# Designing a minibinder against a bacterial HEPN domain-containing protein

The target is a bacterial HEPN domain-containing protein.

Target sequence: MKDYTRKLLDKAMDTIESAGILLDHGKTDAAAGRAYYALFYVAEALLNEKGFQYSKHGDVIGAYGREFSKTKLLDQRFHRWLISGFDTRQMGDYLVDTNIEAALVSSMILQAREFLEAAREYLNKQATSQ

Starting binder sequence: MERIVSIALQNKEGKLSAEFFEVEDDEEMERTIRDVAKAAGNKATIAYAFLYTLDDDGNLSQKRII

Backbone model:
């Protein structure tokens, strides 16, 4: 596993923990943003192991879809969670007063944990093949 | 091509939620939006709806429907 990939996965875990703390304090909008970024860091980590880096969110989501979802290397629901997380994070861009339901954000945090766990398992299998 | 419709719902207390559906075409998308609006009844309204499309080259596009 590349050093930067490991740093991205560690960052994703830290970001999930921050999202949980924010949610516990009723900061649902901030928690949603953190939960999305956790999903995003996992996707970046997986792509970095294939030698791909991108600067735009859409490019990361698209490349993840091509490399891991269309190929069925990972469950296709993770790709859908990247898209839905991106959308939920943008709610504040379209509404003046956002008040995101805690249940929605709680589900995003669970999704991010599941994606991180799947990514770690996938990358560990790649590292042990010899 | 993947197509996901995002439907943001706002209840009478101003709380926001979202529902996401994979749809094959515009007819299914429109039916899905109608079904969500019907299921919400007088408890919530659709605040916005977006269509996310991912083409075979990996280009992600976003289109506002509502």
């Amino acid at each position: 596993m590349k050093d930067y990939t490991r740093k991205l996965l560690d960052k994703a875990m830290d970001t999930i923990e921050s999202a949980g703390i924010l949610l516990d304090h009723g900061k649902t909008d901030a928690a949603a943003g953190r939960a999305y970024y956790a999903l995003f860091y996992v996707a970046e980590a997986l792509l970095n192991e294939k030698g791909f880096q991108y600067s735009k969110h859409g490019d990361v989501i698209g490349a993840y879809g091509r490399e891991f979802s269309k190929t069925k290397l990972l469950d296709q629901r993770f790709h859908r969670w990247l898209i839905s997380g991106f959308d939920t994070r943008q709610m504040g861009d379209y509404l003046v007063d956002t008040n995101i339901e805690a249940a929605l954000v709680s589900s995003m945090i669970l999704q991010a944990r599941e994606f991180l766990e799947a990514a770690r398992e996938y990358l560990n299998k790649q590292a042990t093949s010899q | 091509m993947e197509r996901i419709v995002s439907i943001a719902l706002q209840n009478k207390e101003g709380k926001l939620s979202a529902e996401f559906f994979e749809v094959e075409d515009d007819e299914e998308m429109e039916r899905t939006i109608r079904d969500v609006a019907k299921a919400a009844g007088n408890k919530a309204t659709i605040a916005y709806a977006f269509l996310y499309t991912l083409d075979d080259d990996g280009n992600l596009s976003q289109k506002r429907i509502i």

Every structure and outcome here is a computed prediction, and none has been tested in the laboratory.

## Step 1. Glu2→Ser

Glu2, on the binder's first strand, hydrogen-bonds to the target's His79. How would you describe the impact of Glu2→Ser on binding?

Negligible, the prediction says. Serine finds no lasting partner, and the backbone of binder Asp57 loses its hydrogen bond to target Arg66. Neither bond seems essential, and the starting sequence remains our working design.

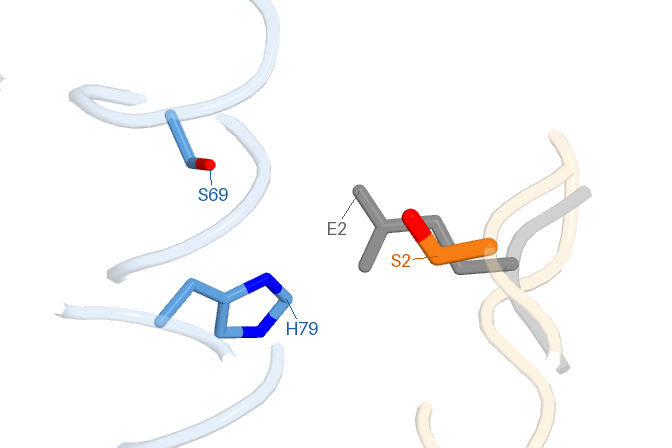
Glu2→Ser near target Ser69 and His79, with the old side chain in gray, the new one in orange and target residues in blue. Only one of the repeated predictions is pictured each time, with dashes for its possible hydrogen bonds; the text goes by what most predictions agree on, which may be fewer bonds.

## Step 2. Ser17→Phe

Ser17, on the binder's second strand, rests against target Glu101. Suppose I claim that Ser17→Phe would impair recognition of the target. True?

True, recognition is predicted to suffer. The modelled placement is too uncertain to read contacts from, so we can only suspect that the ring is too bulky here. We keep serine.

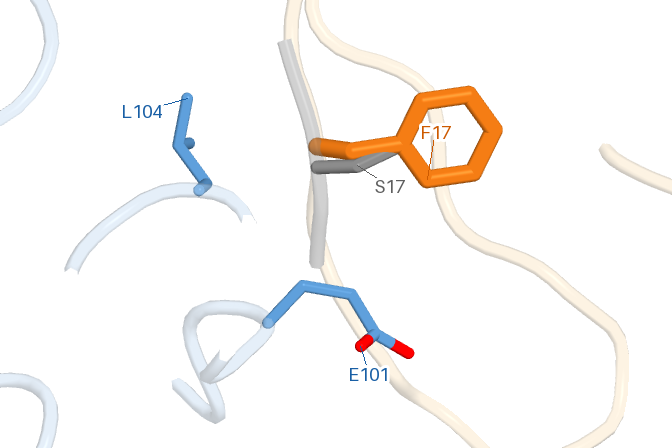
Ser17→Phe beside target Glu101 and Leu104.

## Step 3. Leu60→Phe

On the binder's fourth strand, Leu60 lies against Gly58 and Ile61 of a target helix. Can you tell me if Leu60→Phe compromises binding?

It doesn't; it strengthens predicted binding. Phenylalanine keeps those neighbors and also reaches target Ile83 and Phe86, probably filling a hydrophobic hollow more completely. Elsewhere, binder Tyr48 leaves target Tyr94 to touch Asp87 and bond to its backbone, while binder Ile4 parts from target Arg80 and Ile83. Phe60 joins the working design.

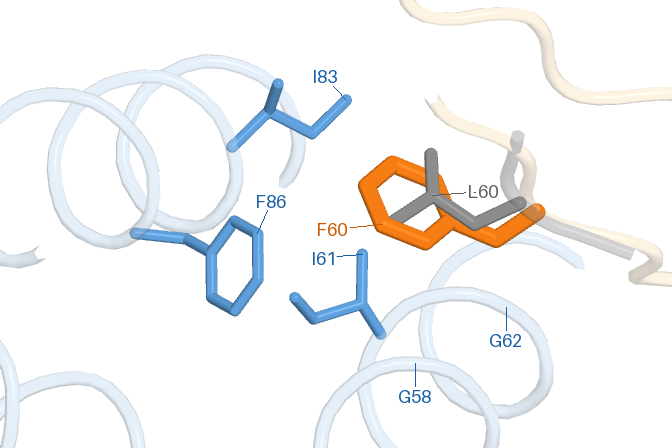
Leu60→Phe among target Gly58, Ile61, Gly62, Ile83 and Phe86.

## Step 4. Leu16→Phe

Leu16, on the binder's second strand, nestles against target Met91, Leu95 and Thr98, while its backbone hydrogen-bonds to the backbone of Asn99 and Glu101. Would Leu16→Phe be a step backward?

No, the prediction is more like standing still. The ring preserves these interactions and also touches target Asn99, and binder Asn11 gains a hydrogen bond to target Glu101. Perhaps the backbone pairing matters more than the side chain. Leucine stays.

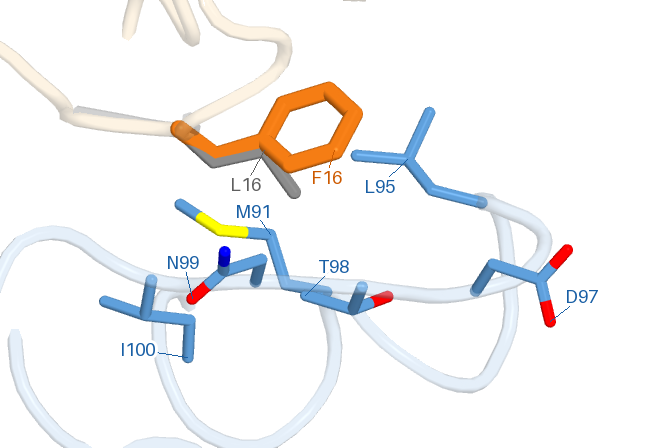
Leu16→Phe with target Met91, Leu95, Thr98 and Asn99.

## Step 5. Asp56→Gln

Asp56 sits in a binder loop and forms a salt bridge with target Lys70. What impact would you expect from Asp56→Gln?

Next to none is predicted. The neutral glutamine gives up the bridge and only grazes target Arg66 and Lys70. Charge pairs that compete with water often contribute little, which may be the case here. The working design retains aspartate.

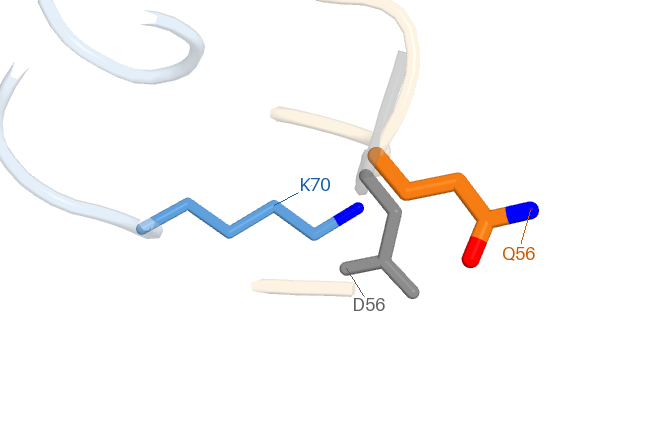
Asp56→Gln next to target Lys70.

## Step 6. Gln62→Asp

Gln62, on the binder's fourth strand, hydrogen-bonds to target Gln90. True or false: Gln62→Asp would impair recognition?

True, according to the prediction. Yet aspartate still bonds to target Gln90 and adds contact with Phe86, and binder Phe50 now touches that same Gln90. The contacts do not explain the decline, though placing a charge against an aromatic surface may carry a cost. We stay with glutamine.

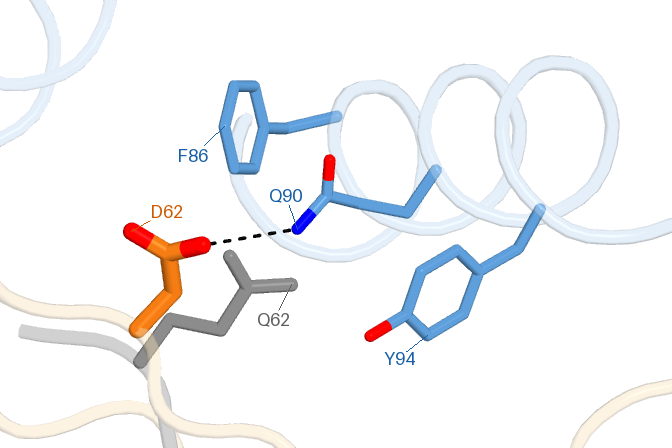
Gln62→Asp near target Phe86, Gln90 and Tyr94.

## Step 7. Leu54→Val

Leu54, on the binder's third strand, leans on target His79. Does Leu54→Val compromise binding?

It doesn't; predicted binding becomes far stronger. Valine touches target Gly62 as well as His79. Binder Ile4 regains target Arg80 and Ile83, while binder Phe60 lets go of Ile83. A plausible reading is that the shorter side chain lets the sheet settle better against the helices, and valine also suits a strand. We carry Val54 forward.

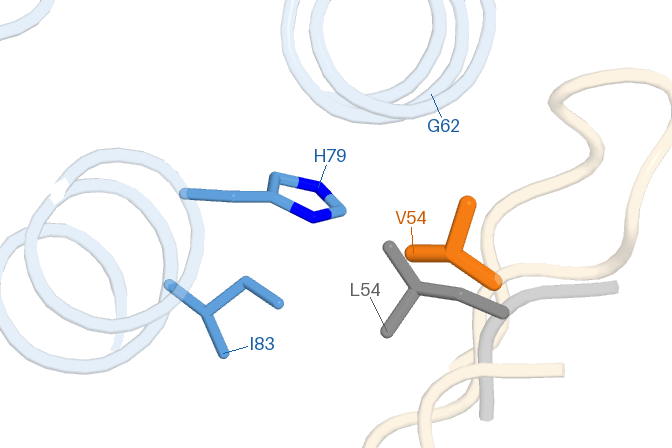
Leu54→Val among target Gly62, His79 and Ile83.

## Step 8. Phe20→Glu

The ring of Phe20, on the binder's second strand, covers target Ser84 and Asp87. Would Phe20→Glu set this binder back?

Yes, predicted binding worsens sharply. Glutamate touches and hydrogen-bonds to target Ser84, but binder Tyr48 trades target Asp87 for Tyr94, and target Ile83 now meets binder Phe60 instead of Ile4. Losing a broad ring while bringing a negative charge near Asp87 probably outweighs the new bond. Phe20 remains.

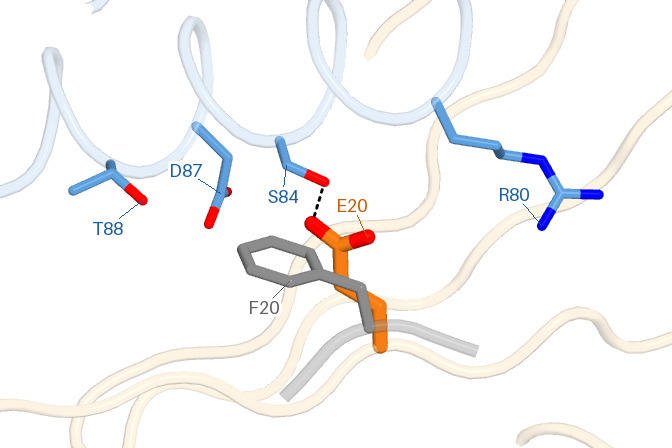
Phe20→Glu facing target Arg80, Ser84, Asp87 and Thr88.

## Step 9. Glu22→Tyr

Farther along that binder strand, Glu22 lies alongside target Arg80 and makes a salt bridge with it. How would you rate the effect of Glu22→Tyr?

Negative, by the prediction. Tyrosine still rests on Arg80 but cannot balance its charge, which suggests that this salt bridge matters more than the one to target Lys70. We keep glutamate.

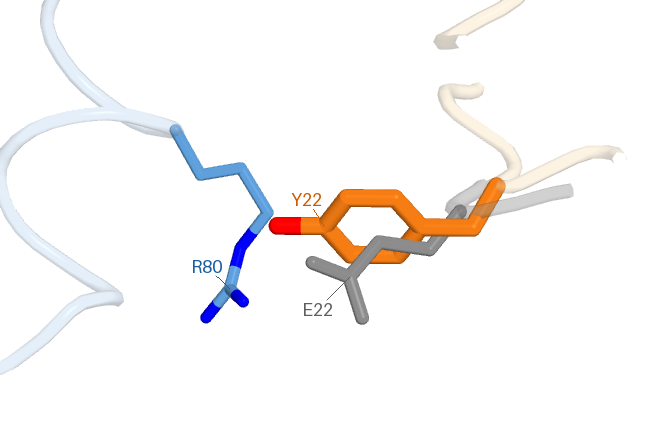
Glu22→Tyr beside target Arg80.

## Step 10. Gln10→Arg

Gln10, on the binder's first strand, only brushes Asp97 in a target loop. Someone says Gln10→Arg would impair recognition. Is that true?

Not true; recognition is predicted to improve. Arginine hydrogen-bonds to the backbone of Asp97. Its longer reach probably makes this possible, and its positive charge may suit the acidic loop, although no salt bridge appears. Arg10 enters the working design.

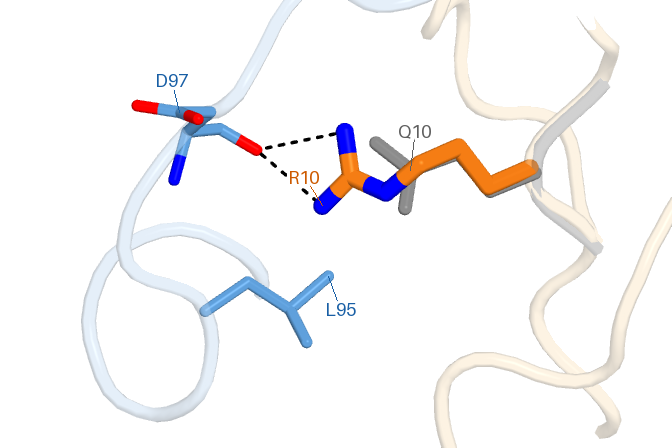
Gln10→Arg near target Leu95 and Asp97.

## Step 11. Ser6→Ala

Ser6, also on the binder's first strand, touches target Asp87 and hydrogen-bonds to it. Tell me, does Ser6→Ala compromise binding?

No, predicted binding is intact. Alanine stays against Asp87 without the bond, and binder Ser17 slips off target Glu101. The hydroxyl seems dispensable, perhaps because binder Tyr48 and Tyr52 also bond to Asp87. With nothing gained, serine stays.

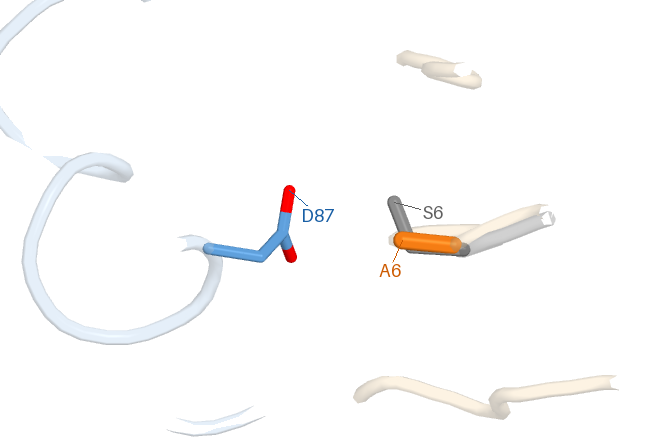
Ser6→Ala next to target Asp87.

## Step 12. Val54→Ile

In the working design, Val54 on the third strand touches target His79. Would Val54→Ile be a move backward?

Yes, modelled binding worsens. Isoleucine reaches target Ile83 in addition to His79, but binder Ile4 and Glu22 no longer fit closely against target Arg80, and binder Ser17 leaves target Glu101. Isoleucine is as large as the earlier leucine and branches like valine, so size looks like the problem. We retain valine.

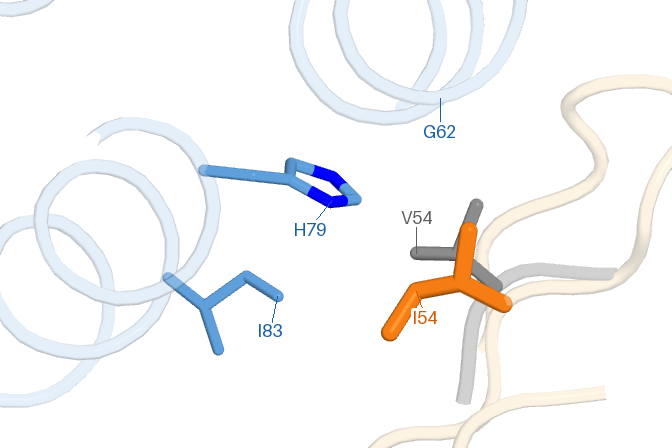
Val54→Ile with target Gly62, His79 and Ile83.

## Step 13. Phe60→Trp

Phe60, on the binder's fourth strand, currently sits against target Gly58, Ile61 and Phe86. How would you describe the impact of Phe60→Trp?

Strongly negative, in the prediction. Tryptophan keeps those partners and adds target Ile83, so the contacts alone do not account for the drop. The hollow may have a size limit, with leucine underfilling it and tryptophan straining it. Phenylalanine holds its place.

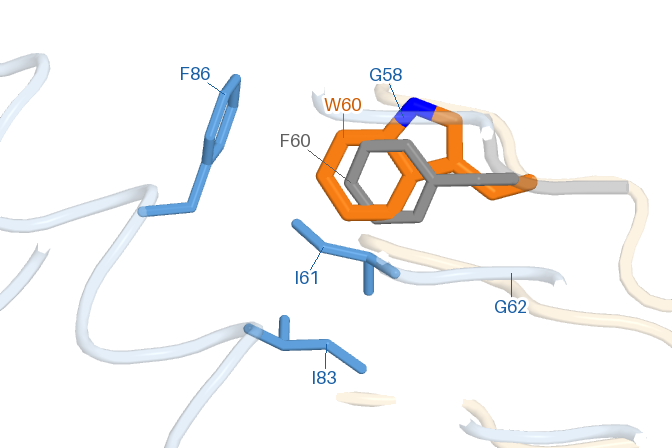
Phe60→Trp among target Gly58, Ile61, Gly62, Ile83 and Phe86.

## Step 14. Val54→Thr

Return to binder Val54, on the third strand beside target His79. Val54→Thr would impair recognition: true or not?

Not true; predicted recognition stays steady. Threonine touches target Gly62 and His79, binder Glu2 bonds to that histidine, and binder Phe60 reaches target Ile83. Threonine has nearly valine's shape, so compactness appears to count for more here than polarity. The working design keeps valine.

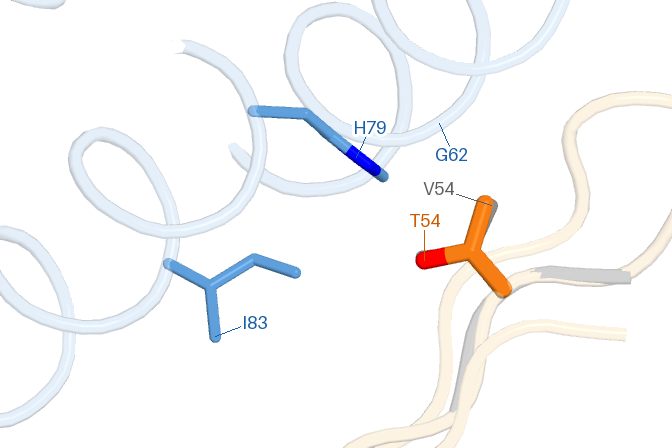
Val54→Thr near target Gly62, His79 and Ile83.

## Step 15. Leu16→His

Binder Leu16 still lies against target Met91, Leu95 and Thr98, pairing the second strand's backbone with that of Asn99 and Glu101. Would you say Leu16→His compromises binding?

No, binding is expected to hold. Histidine preserves these interactions and adds a hydrogen bond to the Asn99 backbone. Binder Tyr48 picks up target Tyr94, while binder Arg10 loses its bond to target Asp97. Gains and losses may cancel, and as with phenylalanine, the backbone pairing survives. We continue with leucine.

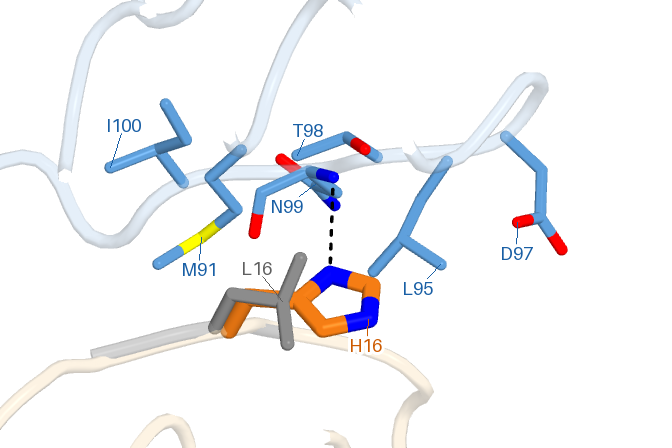
Leu16→His with target Met91, Leu95, Thr98 and Asn99.

## Step 16. Gly14→Gln

Gly14, on the binder's second strand, makes only glancing contact with target Asn99. Would Gly14→Gln lose ground for this binder?

No, predicted binding stays about where it is. Glutamine hardly reaches Asn99 either, so this position probably lies at the fringe of the interface. The replacement is not carried forward.

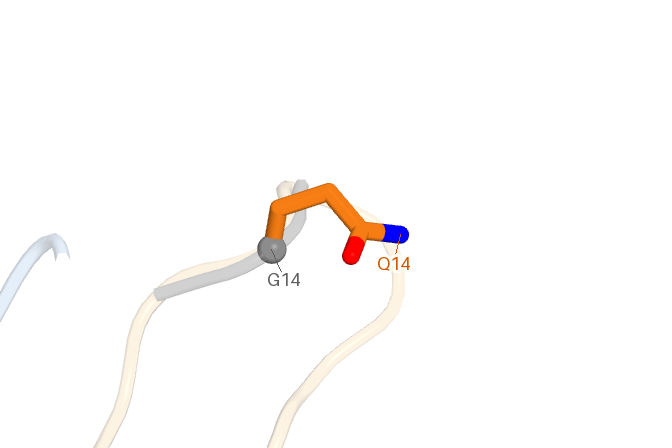
Gly14→Gln, with no target residue near enough to be drawn.

## Step 17. Ser17→Thr

Consider again Ser17, on the binder's second strand against target Glu101. What effect would Ser17→Thr have on binding?

A negligible one is predicted. Threonine makes the same contact with Glu101. Set beside the phenylalanine result, this suggests room for an extra methyl group but not for a large ring. Serine remains in the working design.

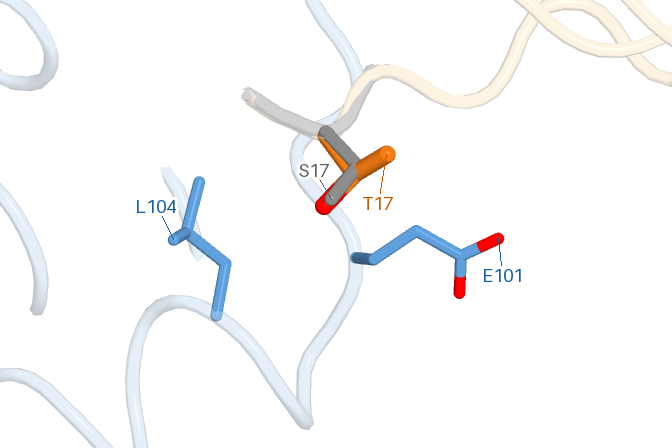
Ser17→Thr beside target Glu101 and Leu104.

## Step 18. Tyr52→Asn

Tyr52, on the binder's third strand, spans target Ile83, Phe86 and Asp87 and hydrogen-bonds to the aspartate. Is it true that Tyr52→Asn would impair recognition?

True, and the predicted loss is large. Asparagine still touches Ile83 and bonds to Asp87, but no longer covers Phe86 or Asp87. Binder Phe20 and Tyr48 also lose their close fit against target Asp87, and Tyr48 gains contact with target Tyr94. Since a hydrogen bond survives, the ring is probably what is missed. We keep tyrosine.

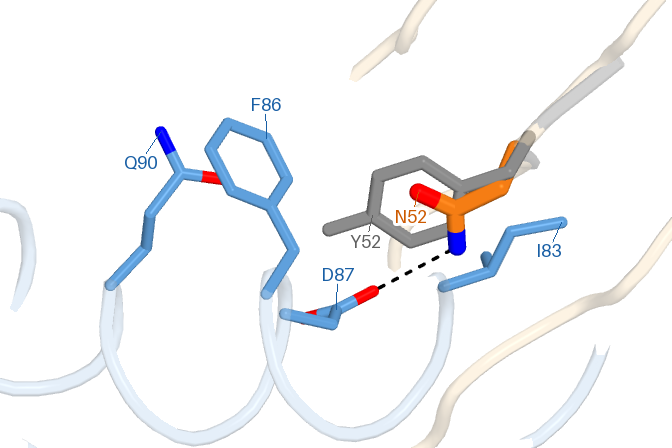
Tyr52→Asn facing target Ile83, Phe86, Asp87 and Gln90.

## Step 19. Ala47→Gly

Ala47, on the binder's third strand, meets target Leu95. Can you tell me whether Ala47→Gly compromises binding?

No, computed binding is about the same. Glycine scarcely reaches Leu95, while binder Tyr48 gains contact with target Tyr94. The methyl group may matter little because binder Leu16 and Tyr48 also cover Leu95. Alanine stays.

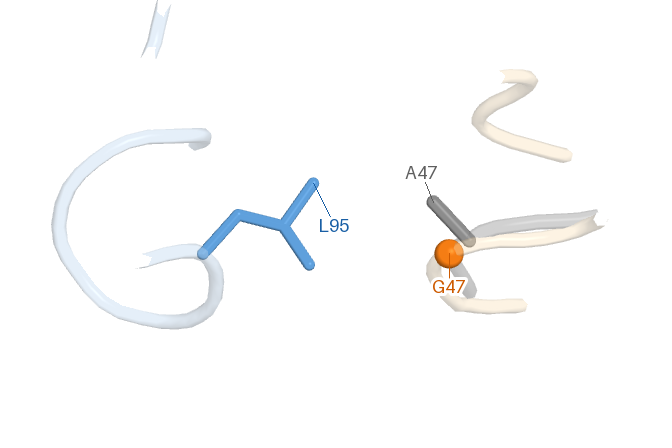
Ala47→Gly next to target Leu95.

## What does this target want from a binder?

The best design overall carries Gln10→Arg/Leu54→Val/Leu60→Phe. It is predicted to bind far better than the starting sequence, and its interface is modelled with confidence.

Final binder sequence: MERIVSIALRNKEGKLSAEFFEVEDDEEMERTIRDVAKAAGNKATIAYAFLYTVDDDGNFSQKRII

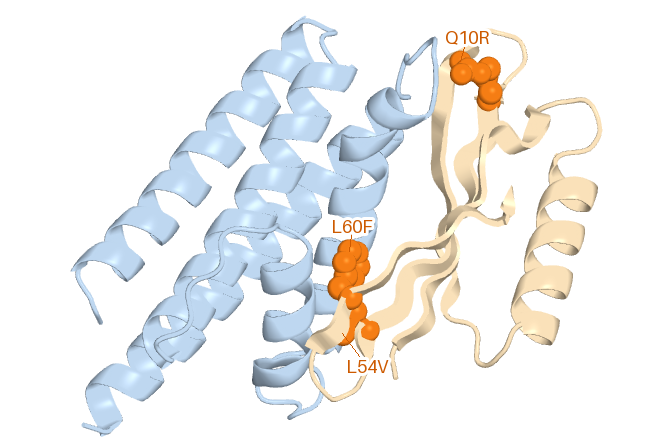
The whole final complex, with the target in pale blue, the binder in pale orange and the side chains that differ from the start as orange spheres.

The predictions favor a sheet that lays aromatic rings across the target's helices. Binder Tyr52 covers target Ile83, Phe86 and Asp87, binder Phe20 covers target Ser84 and Asp87, and binder Phe60 fits against target Gly58, Ile61 and Phe86. Size appears decisive at binder position 60, where phenylalanine is preferred to both leucine and tryptophan. Binder position 54, facing target His79, likewise favors compact valine or threonine over leucine or isoleucine.

Around this core, the predictions favor binder Arg10 reaching the backbone of target Asp97, binder Glu22 pairing with target Arg80, and a neutral binder Gln62 bonding to target Gln90 and Tyr94. Binder position 16 pairs its backbone with the target's loop whether it holds leucine, phenylalanine or histidine, and position 17 does best with a small side chain. Binder positions 2, 6, 14, 47 and 56 each tolerate the replacement tried there.

What the predictions disfavor on the binder is trading the ring at 20 for glutamate or the ring at 52 for asparagine, excess bulk at 17, 54 or 60, tyrosine in place of the charge at 22, and aspartate at 62. They suggest that against this target, an added contact or hydrogen bond helps only when the side chain's size and charge also suit its surroundings.